Mutations in a minibinder against a SnoaL-like domain protein

The target was a SnoaL-like domain protein from Burkholderiaceae.

Target sequence: MSNEANLAASMACTATVFEFFRCLDERTHEKALSLFAPDGVWYRNGDELRGRESIGEALAARPDSRRTFHAVCNPLVSLADANHAEVRFFLMAFEAQRTDAASASPMTPSAVRRCVDTLTFDGQRWLIASKSSERHLPFV

Starting binder sequence: SVSKAEAIFLKALNRYAEGGVDQEGISTEEEDAQIIAKYRKKLSPEQRQRALSVAADFRKKNPGKLMSKREAVEGLADAAAASN

The two are predicted to dock like this:
């Protein structure tokens, strides 16, 4: 692929990753689900959420009383070929409950996660084939 | 045989030790602590000790990783067999 095509693919892959977390934070869960490939996998607590039905159930289980913000940082894209990519990134997540006091203590994340998304191109969009993470900070 | 309660306890121990976060990075610390306390009361001392040993061994071999349901069941089964 040309350098321009590689740059465009890399930007599109990164955009898919950012858009997924934006959807969590805005609670547009149907859109979030559509960003997974039909047979995509979201790793949950060491196990797999495989396919849109299982992933959709996990998204629906997110509490209505909770608001989140995800900081997706320092992405690194690797293009294996025209249809397969990997995005490595760091993640910090913040949350608050609707019932929390407005003057509550400073928002801090529990951890910094080291994340890997693999993506496939379906002819129109780059979709998430797998999403996984592990603890980066604090030290393991 | 490995009980469901023992596996639930082990997975909560593992997640709590790894910082108590879910797949999107949101805290599960309170949930994990509640699960640990609940199942600690339901398990025998032998079951609790076995789960703690399996959790410690898994963490040594797999730093920063969360244990799957299958890994939890297999680890408990292996530990139970080794004590015979």
């Amino acid at each position: 692929m040309s350098n321009e095509a590689n740059l465009a693919a890399s930007m599109a892959c990164t955009a898919t990753v950012f858009e997924f977390f934006r959807c969590l934070d805005e609670r547009t869960h149907e859109k979030a689900l559509s960003l997974f490939a039909p047979d995509g996998v979201w790793y949950r607590n060491g196990d797999e959420l495989r396919g849109r039905e299982s992933i959709g159930e996990a998204l629906a289980a997110r509490p209505d009383s909770r608001r989140t913000f995800h900081a997706v940082c320092n992405p690194l894209v690797s293009l294996a070929d025209a249809n397969h990519a990997e995005v490595r990134f760091f993640l910090m997540a913040f949350e608050a409950q609707r019932t929390d006091a407005a003057s509550a203590s400073p928002m801090t994340p529990s951890a910094v996660r080291r994340c890997v998304d693999t993506l496939t191109f379906d002819g129109q969009r780059w979709l998430i084939a797998s999403k996984s993470s592990e603890r980066h900070l604090p030290f393991v | 045989s490995v009980s469901k309660a023992e596996a639930i306890f082990l997975k909560a121990l593992n997640r709590y030790a790894e910082g108590g976060v879910d797949q999107e990075g949101i805290s599960t610390e309170e949930e994990d602590a509640q699960i640990i306390a609940k199942y600690r009361k339901k398990l025998s001392p032998e079951q609790r000790q076995r789960a703690l040993s399996v959790a410690a061994d898994f963490r040594k071999k797999n730093p920063g990783k969360l244990m799957s349901k299958r890994e939890a069941v297999e680890g408990l089964a292996d530990a139970a067999a080794a004590s015979n």

All structures and effects on binding described here were computed, and none was tested by experiment.

The first trial introduced L66D into the binder, and the predicted affinity fell far below that of the starting design, which remained the incumbent. L66, in a loop, had rested against target N45, whereas the aspartate variant could not be placed reliably on the target. A charge may have been costly where a nonpolar side chain had made contact.

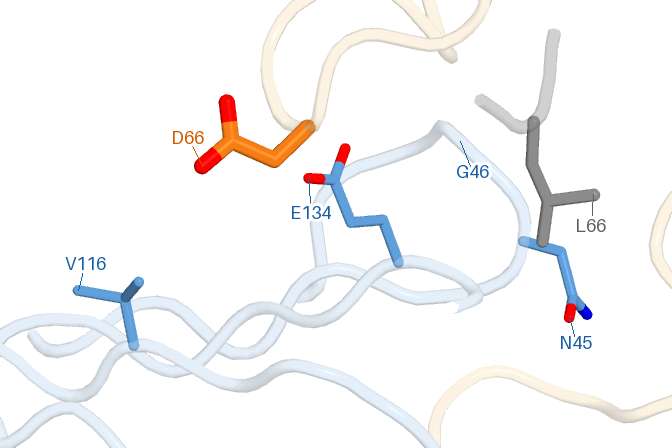
L66D laid onto the earlier pose near target N45 and G46, with the old side chain gray, the new one orange and target residues blue. In every panel, a dashed line is a polar contact in that particular model; the discussion ignores those that don't recur across predictions.

The binder with S68Y was predicted to be much weaker than the incumbent. The loop serine had only grazed target G46 and D47, and with tyrosine no dependable binding mode emerged. The ring was possibly too bulky to sit beside this turn of the target.

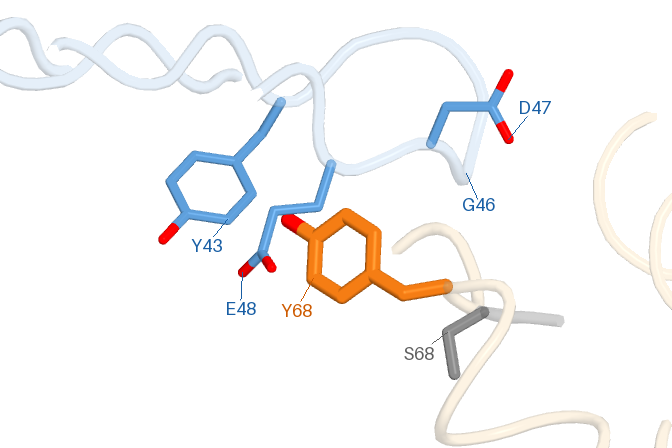
S68Y with target Y43, G46, D47 and E48.

For E18Y with E24S, the predicted outcome was a large loss of affinity. E18, in the binder's first helix, had held target R135 by a salt bridge and a backbone hydrogen bond. E24, in the following loop, had paired with target R62 and R66, touched L24 and hydrogen-bonded to H70. Without these acids the complex became uncertain, though either mutation could have been responsible.

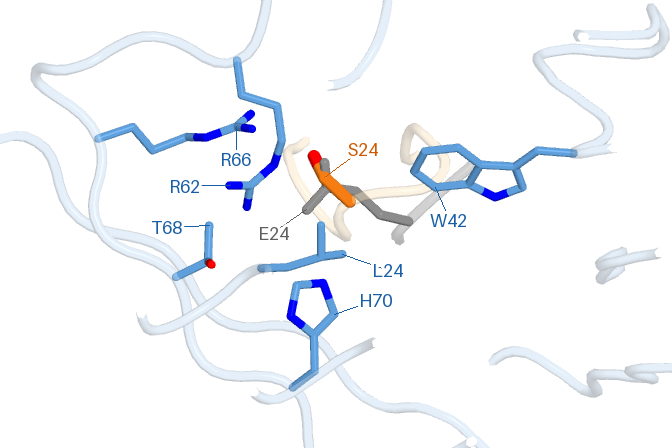
E24S laid onto the earlier pose among target L24, R62, R66 and H70.

The modeled affinity conferred by E24N and R59N trailed the incumbent's by a wide margin. R59, in the binder's third helix, had stood near the like charge of target R135, so a neutral residue might have eased repulsion. Asparagine at position 24, however, was shorter than glutamate and could not form its salt bridges. The variant had no convincing placement, and the two effects could not be separated.

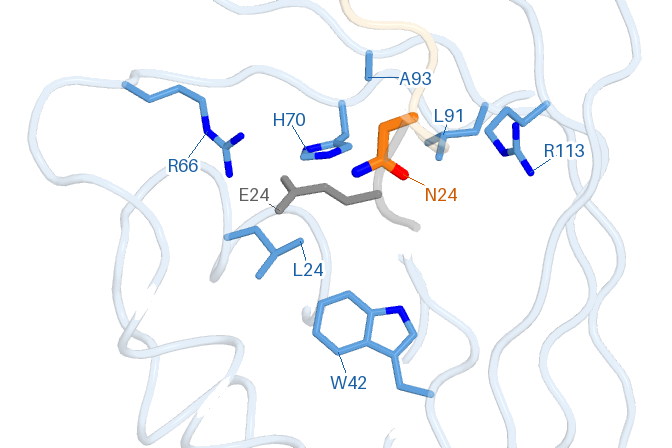
E24N with target L24, W42, R66 and H70.

A binder carrying Q23E and K69R was predicted to be stronger, and it became the incumbent. Loop residue Q23 had lain against target W42 and R44. E23 lay against Y43 and R44, hydrogen-bonded to the target backbone at N45 and G46, and used its own backbone to bond with S133. In the binder's fourth helix, R69 kept the lysine's backbone hydrogen bond to target D47.

Nearby, binder D22 gained a salt bridge to target R44, and binder V21 shifted from target R113 to S110 and A111. Binder E24 lost its bridge to target R66, and binder R15 its packing against target N45. A carboxylate accepts hydrogen bonds well from backbone amides, which could explain the gain, but neither mutation was tried alone.

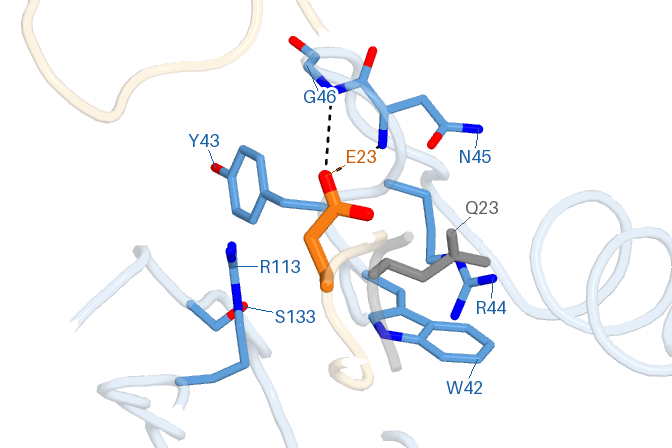
Q23E with target Y43, R44, N45, G46 and S133.

For E24H, the computed result was a steep drop in affinity. In the incumbent, E24 had formed salt bridges with target R44 and R62, hydrogen-bonded to H70 and nestled against L24, R44 and H70. Histidine left no well-defined complex. As a single mutation, it suggested that a largely neutral ring could not stand in for a flexible acid among these arginines.

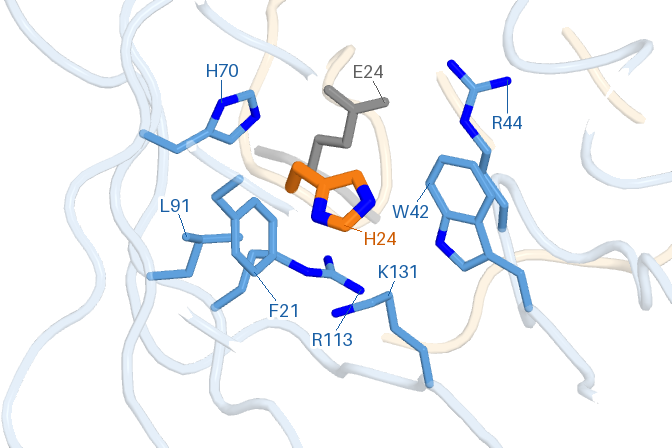
E24H with target W42, R44, H70 and R113.

The affinity expected from E24Q with G25I fell far short of the incumbent's, and the binder's position was unresolved. Glutamine kept the length of E24 but gave up its charge. Isoleucine added bulk and restricted the backbone where binder G25 had skimmed target A93, S110 and R113. Either change might have dislodged the loop.

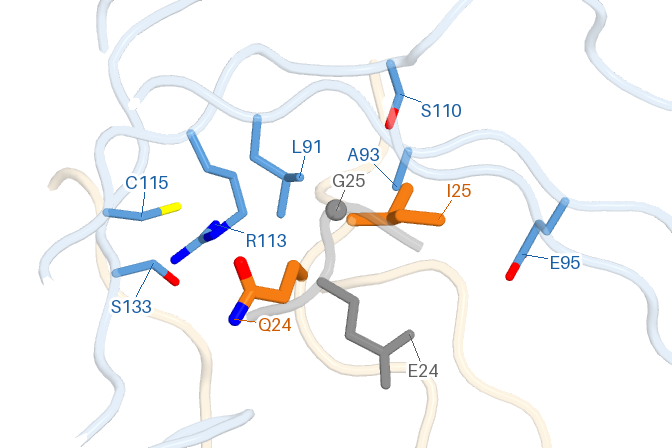
E24Q and G25I with target L91, A93, S110 and R113.

The binder with I26V and R69Q was comparable to the incumbent in predicted affinity and was not carried forward. Loop residue I26 had touched target R66, T68, A93 and E95, while the smaller valine retained R66 and E95. Q69 preserved the backbone hydrogen bond to target D47, so that bond did not appear to need a positive side chain. Among other shifts, binder E24 regained a backbone hydrogen bond to target H70 and binder E23 lost its bond to target G46, changes that may have offset each other.

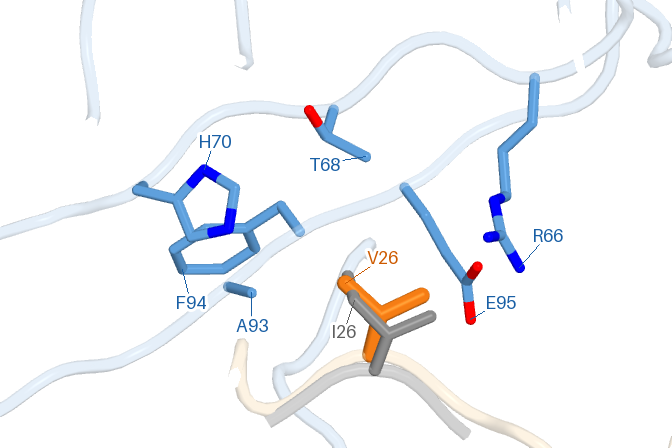
I26V with target R66, T68, A93 and E95.

For R15V with E24G, the prediction was a severe loss of affinity, with no trustworthy bound arrangement. Valine lacked the polar side chain of first-helix R15, which had hydrogen-bonded to target N45. Glycine removed the acid that had paired with target R44 and R62. The result was consistent with a need for E24, although R15V may have contributed.

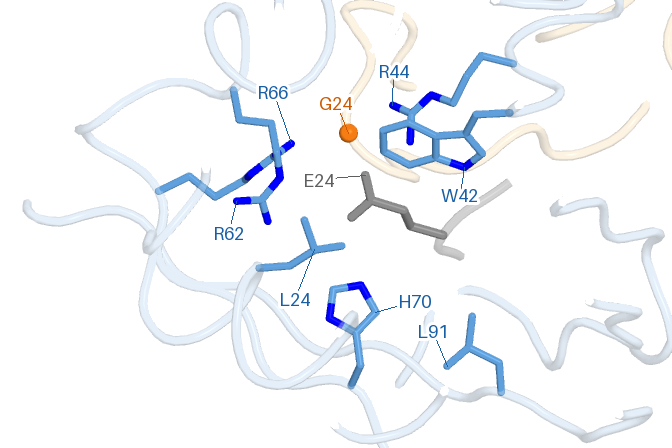
E24G laid onto the earlier pose among target L24, R44, R62 and H70.

The predicted affinity conferred by S27D trailed that of the incumbent. The loop serine had made only glancing contact with target E95 and S110. Aspartate put a negative charge close to E95, and repulsion was the likely cause of the loss.

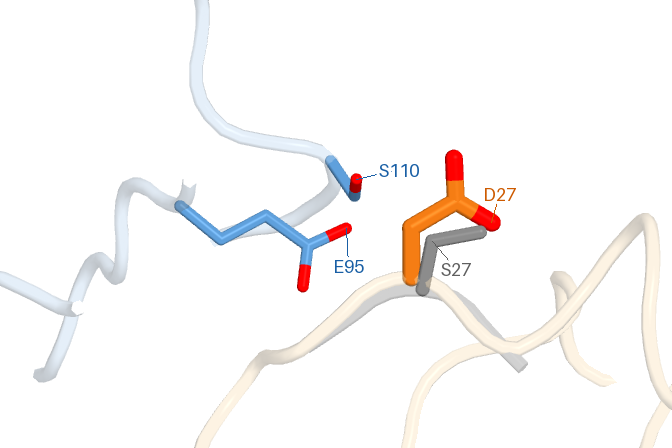
S27D with target E95 and S110.

With V21I and I26L, the binder was modeled as stronger and became the incumbent. I21 brought a slightly larger nonpolar side chain to the same target residues, S110 and A111. L26 kept contact with target T68, A93 and E95 but left R66. Binder R15 traded its hydrogen bond to target N45 for packing, and binder E23 lost its bond to target G46. A better fit of the loop was plausible, but the contacts did not explain the gain or assign it to either mutation.

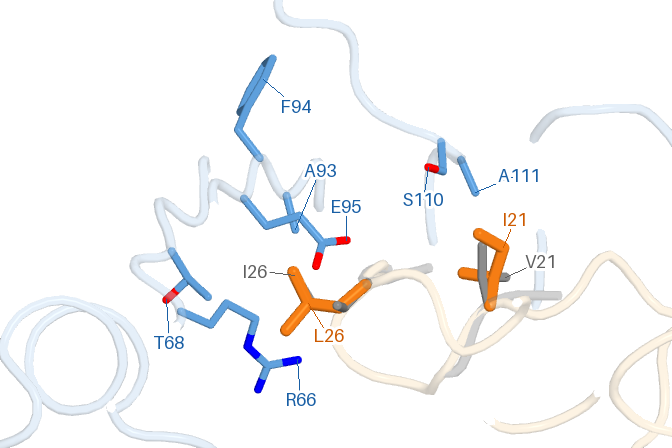
I26L and V21I with target T68, A93, E95, S110 and A111.

For L26A with M67H, the predicted outcome was a large fall in affinity. Alanine removed most of the side chain that had covered target T68, A93 and E95. Histidine replaced a loop methionine that had brushed target N45 and G46. The variant could not be positioned with confidence, perhaps owing to lost packing, a poorly accommodated ring, or both.

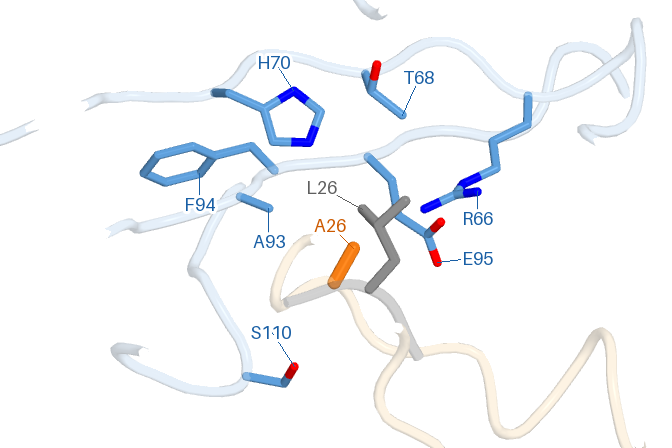
L26A with target T68, A93 and E95.

The computed affinity with L26I and S68I lagged far behind the incumbent's. I26 restored contact with target R66. I68 pressed against target Y43, G46 and D47, where serine had scarcely made contact, and binder K11 gained packing against G46. However, binder L66 lost target N45, and binder R69 lost its backbone hydrogen bond to target D47. Together with S68Y, this suggested that bulk at position 68 displaced its neighbors, though L26I may have shared the cost.

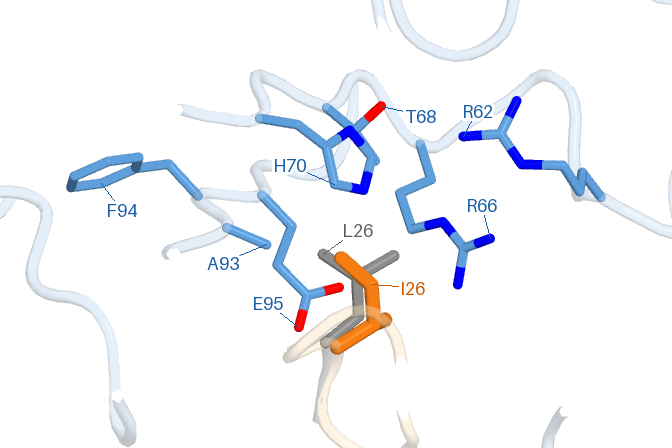
L26I with target R66, T68, A93 and E95.

The binder with L66A was predicted to be stronger and took over as the incumbent. Alanine still touched target N45, while binder E24 lost its contact with target L24 and its salt bridge to R62. These changes did not account for the improvement. The contrast with L66D suggested that leucine's bulk was dispensable and that aspartate's charge or polarity had been the difficulty.

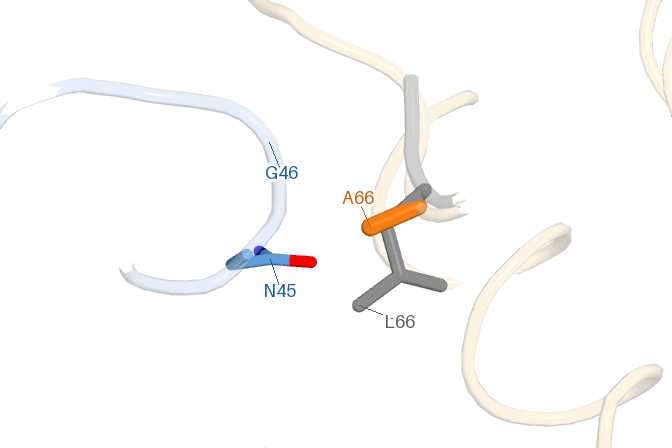
L66A with target N45 and G46.

For E23Q with L26I, both returns to starting residues, the modeled outcome was a large loss of affinity. Q23 gained contact with target W42 and kept R44, but lacked the glutamate's hydrogen bonds to N45 and S133. I26 lost target T68. Binder D22 and E24 both lost their salt bridges to target R44, although E24 recovered target L24 and R62, and binder I21 reached target R113. The acidic cluster around R44 may have mattered more than the recovered contacts, but the mutations were not separated.

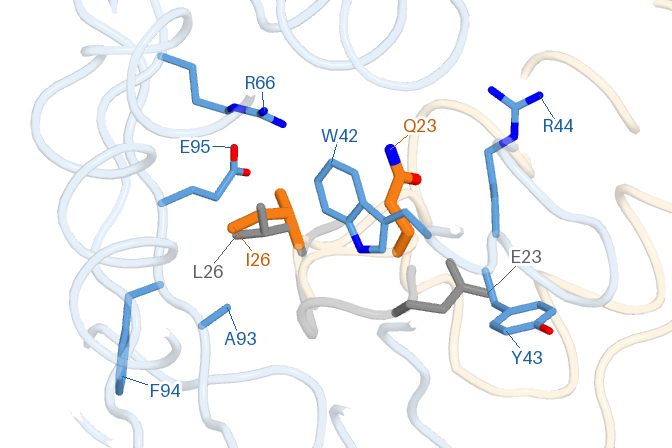
E23Q and L26I with target W42, R44, A93 and E95.

The predicted affinity conferred by S68H and R69N was far below the incumbent's, and no reliable complex was obtained. S68 had sat against target G46, and the R69 backbone had bonded to target D47. Histidine may have crowded this turn, as tyrosine and isoleucine seemed to, though an effect of asparagine on the binder's fourth helix could not be excluded.

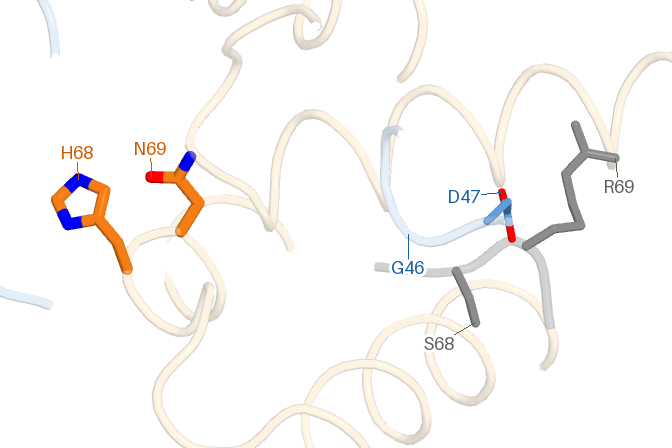
S68H and R69N laid onto the earlier pose beside target G46 and D47.

The best design overall carried V21I, Q23E, I26L, L66A and K69R. It was predicted to bind far better than the starting design, and its interface was modeled with confidence.

Final binder sequence: SVSKAEAIFLKALNRYAEGGIDEEGLSTEEEDAQIIAKYRKKLSPEQRQRALSVAADFRKKNPGKAMSRREAVEGLADAAAASN

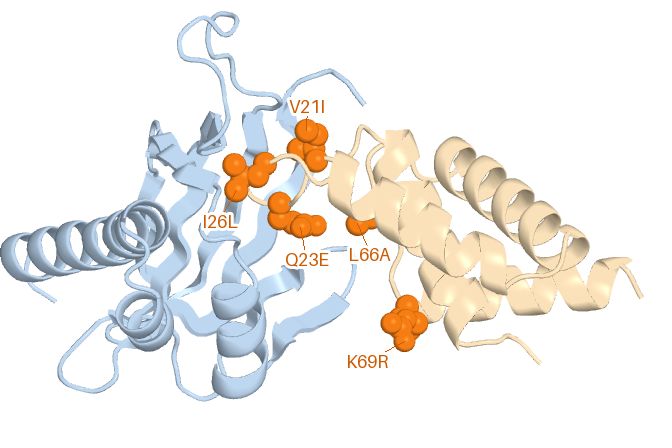
The final complex, with the target pale blue, the binder pale orange and side chains that differ from the start as orange spheres.

Against this target, the predictions favored an acidic loop flanked by aliphatic residues. Binder D22 and E24 paired with target R44, E24 also bonded to target H70, and binder E23 engaged target N45 and S133. Every variant that replaced E24 fared much worse, although only histidine was tried alone. On the flanks, the favored pair was I21 against target S110 and A111 and L26 against target T68, A93 and E95. The binder's first helix added salt bridges from K11 to target D47 and from E18 to target R135, whose separate worth was not established.

Beside the target's turn from N45 to D47, the predictions favored small, uncharged side chains, with alanine at binder position 66 and serine at 68. Position 69 made its backbone hydrogen bond as lysine, arginine or glutamine. The predictions argued against aspartate at 66, an acid at 27 next to target E95, and bulk at 68. Less certainly, since the mutations came in pairs, they also disfavored enlarging binder G25 or trimming L26 to alanine.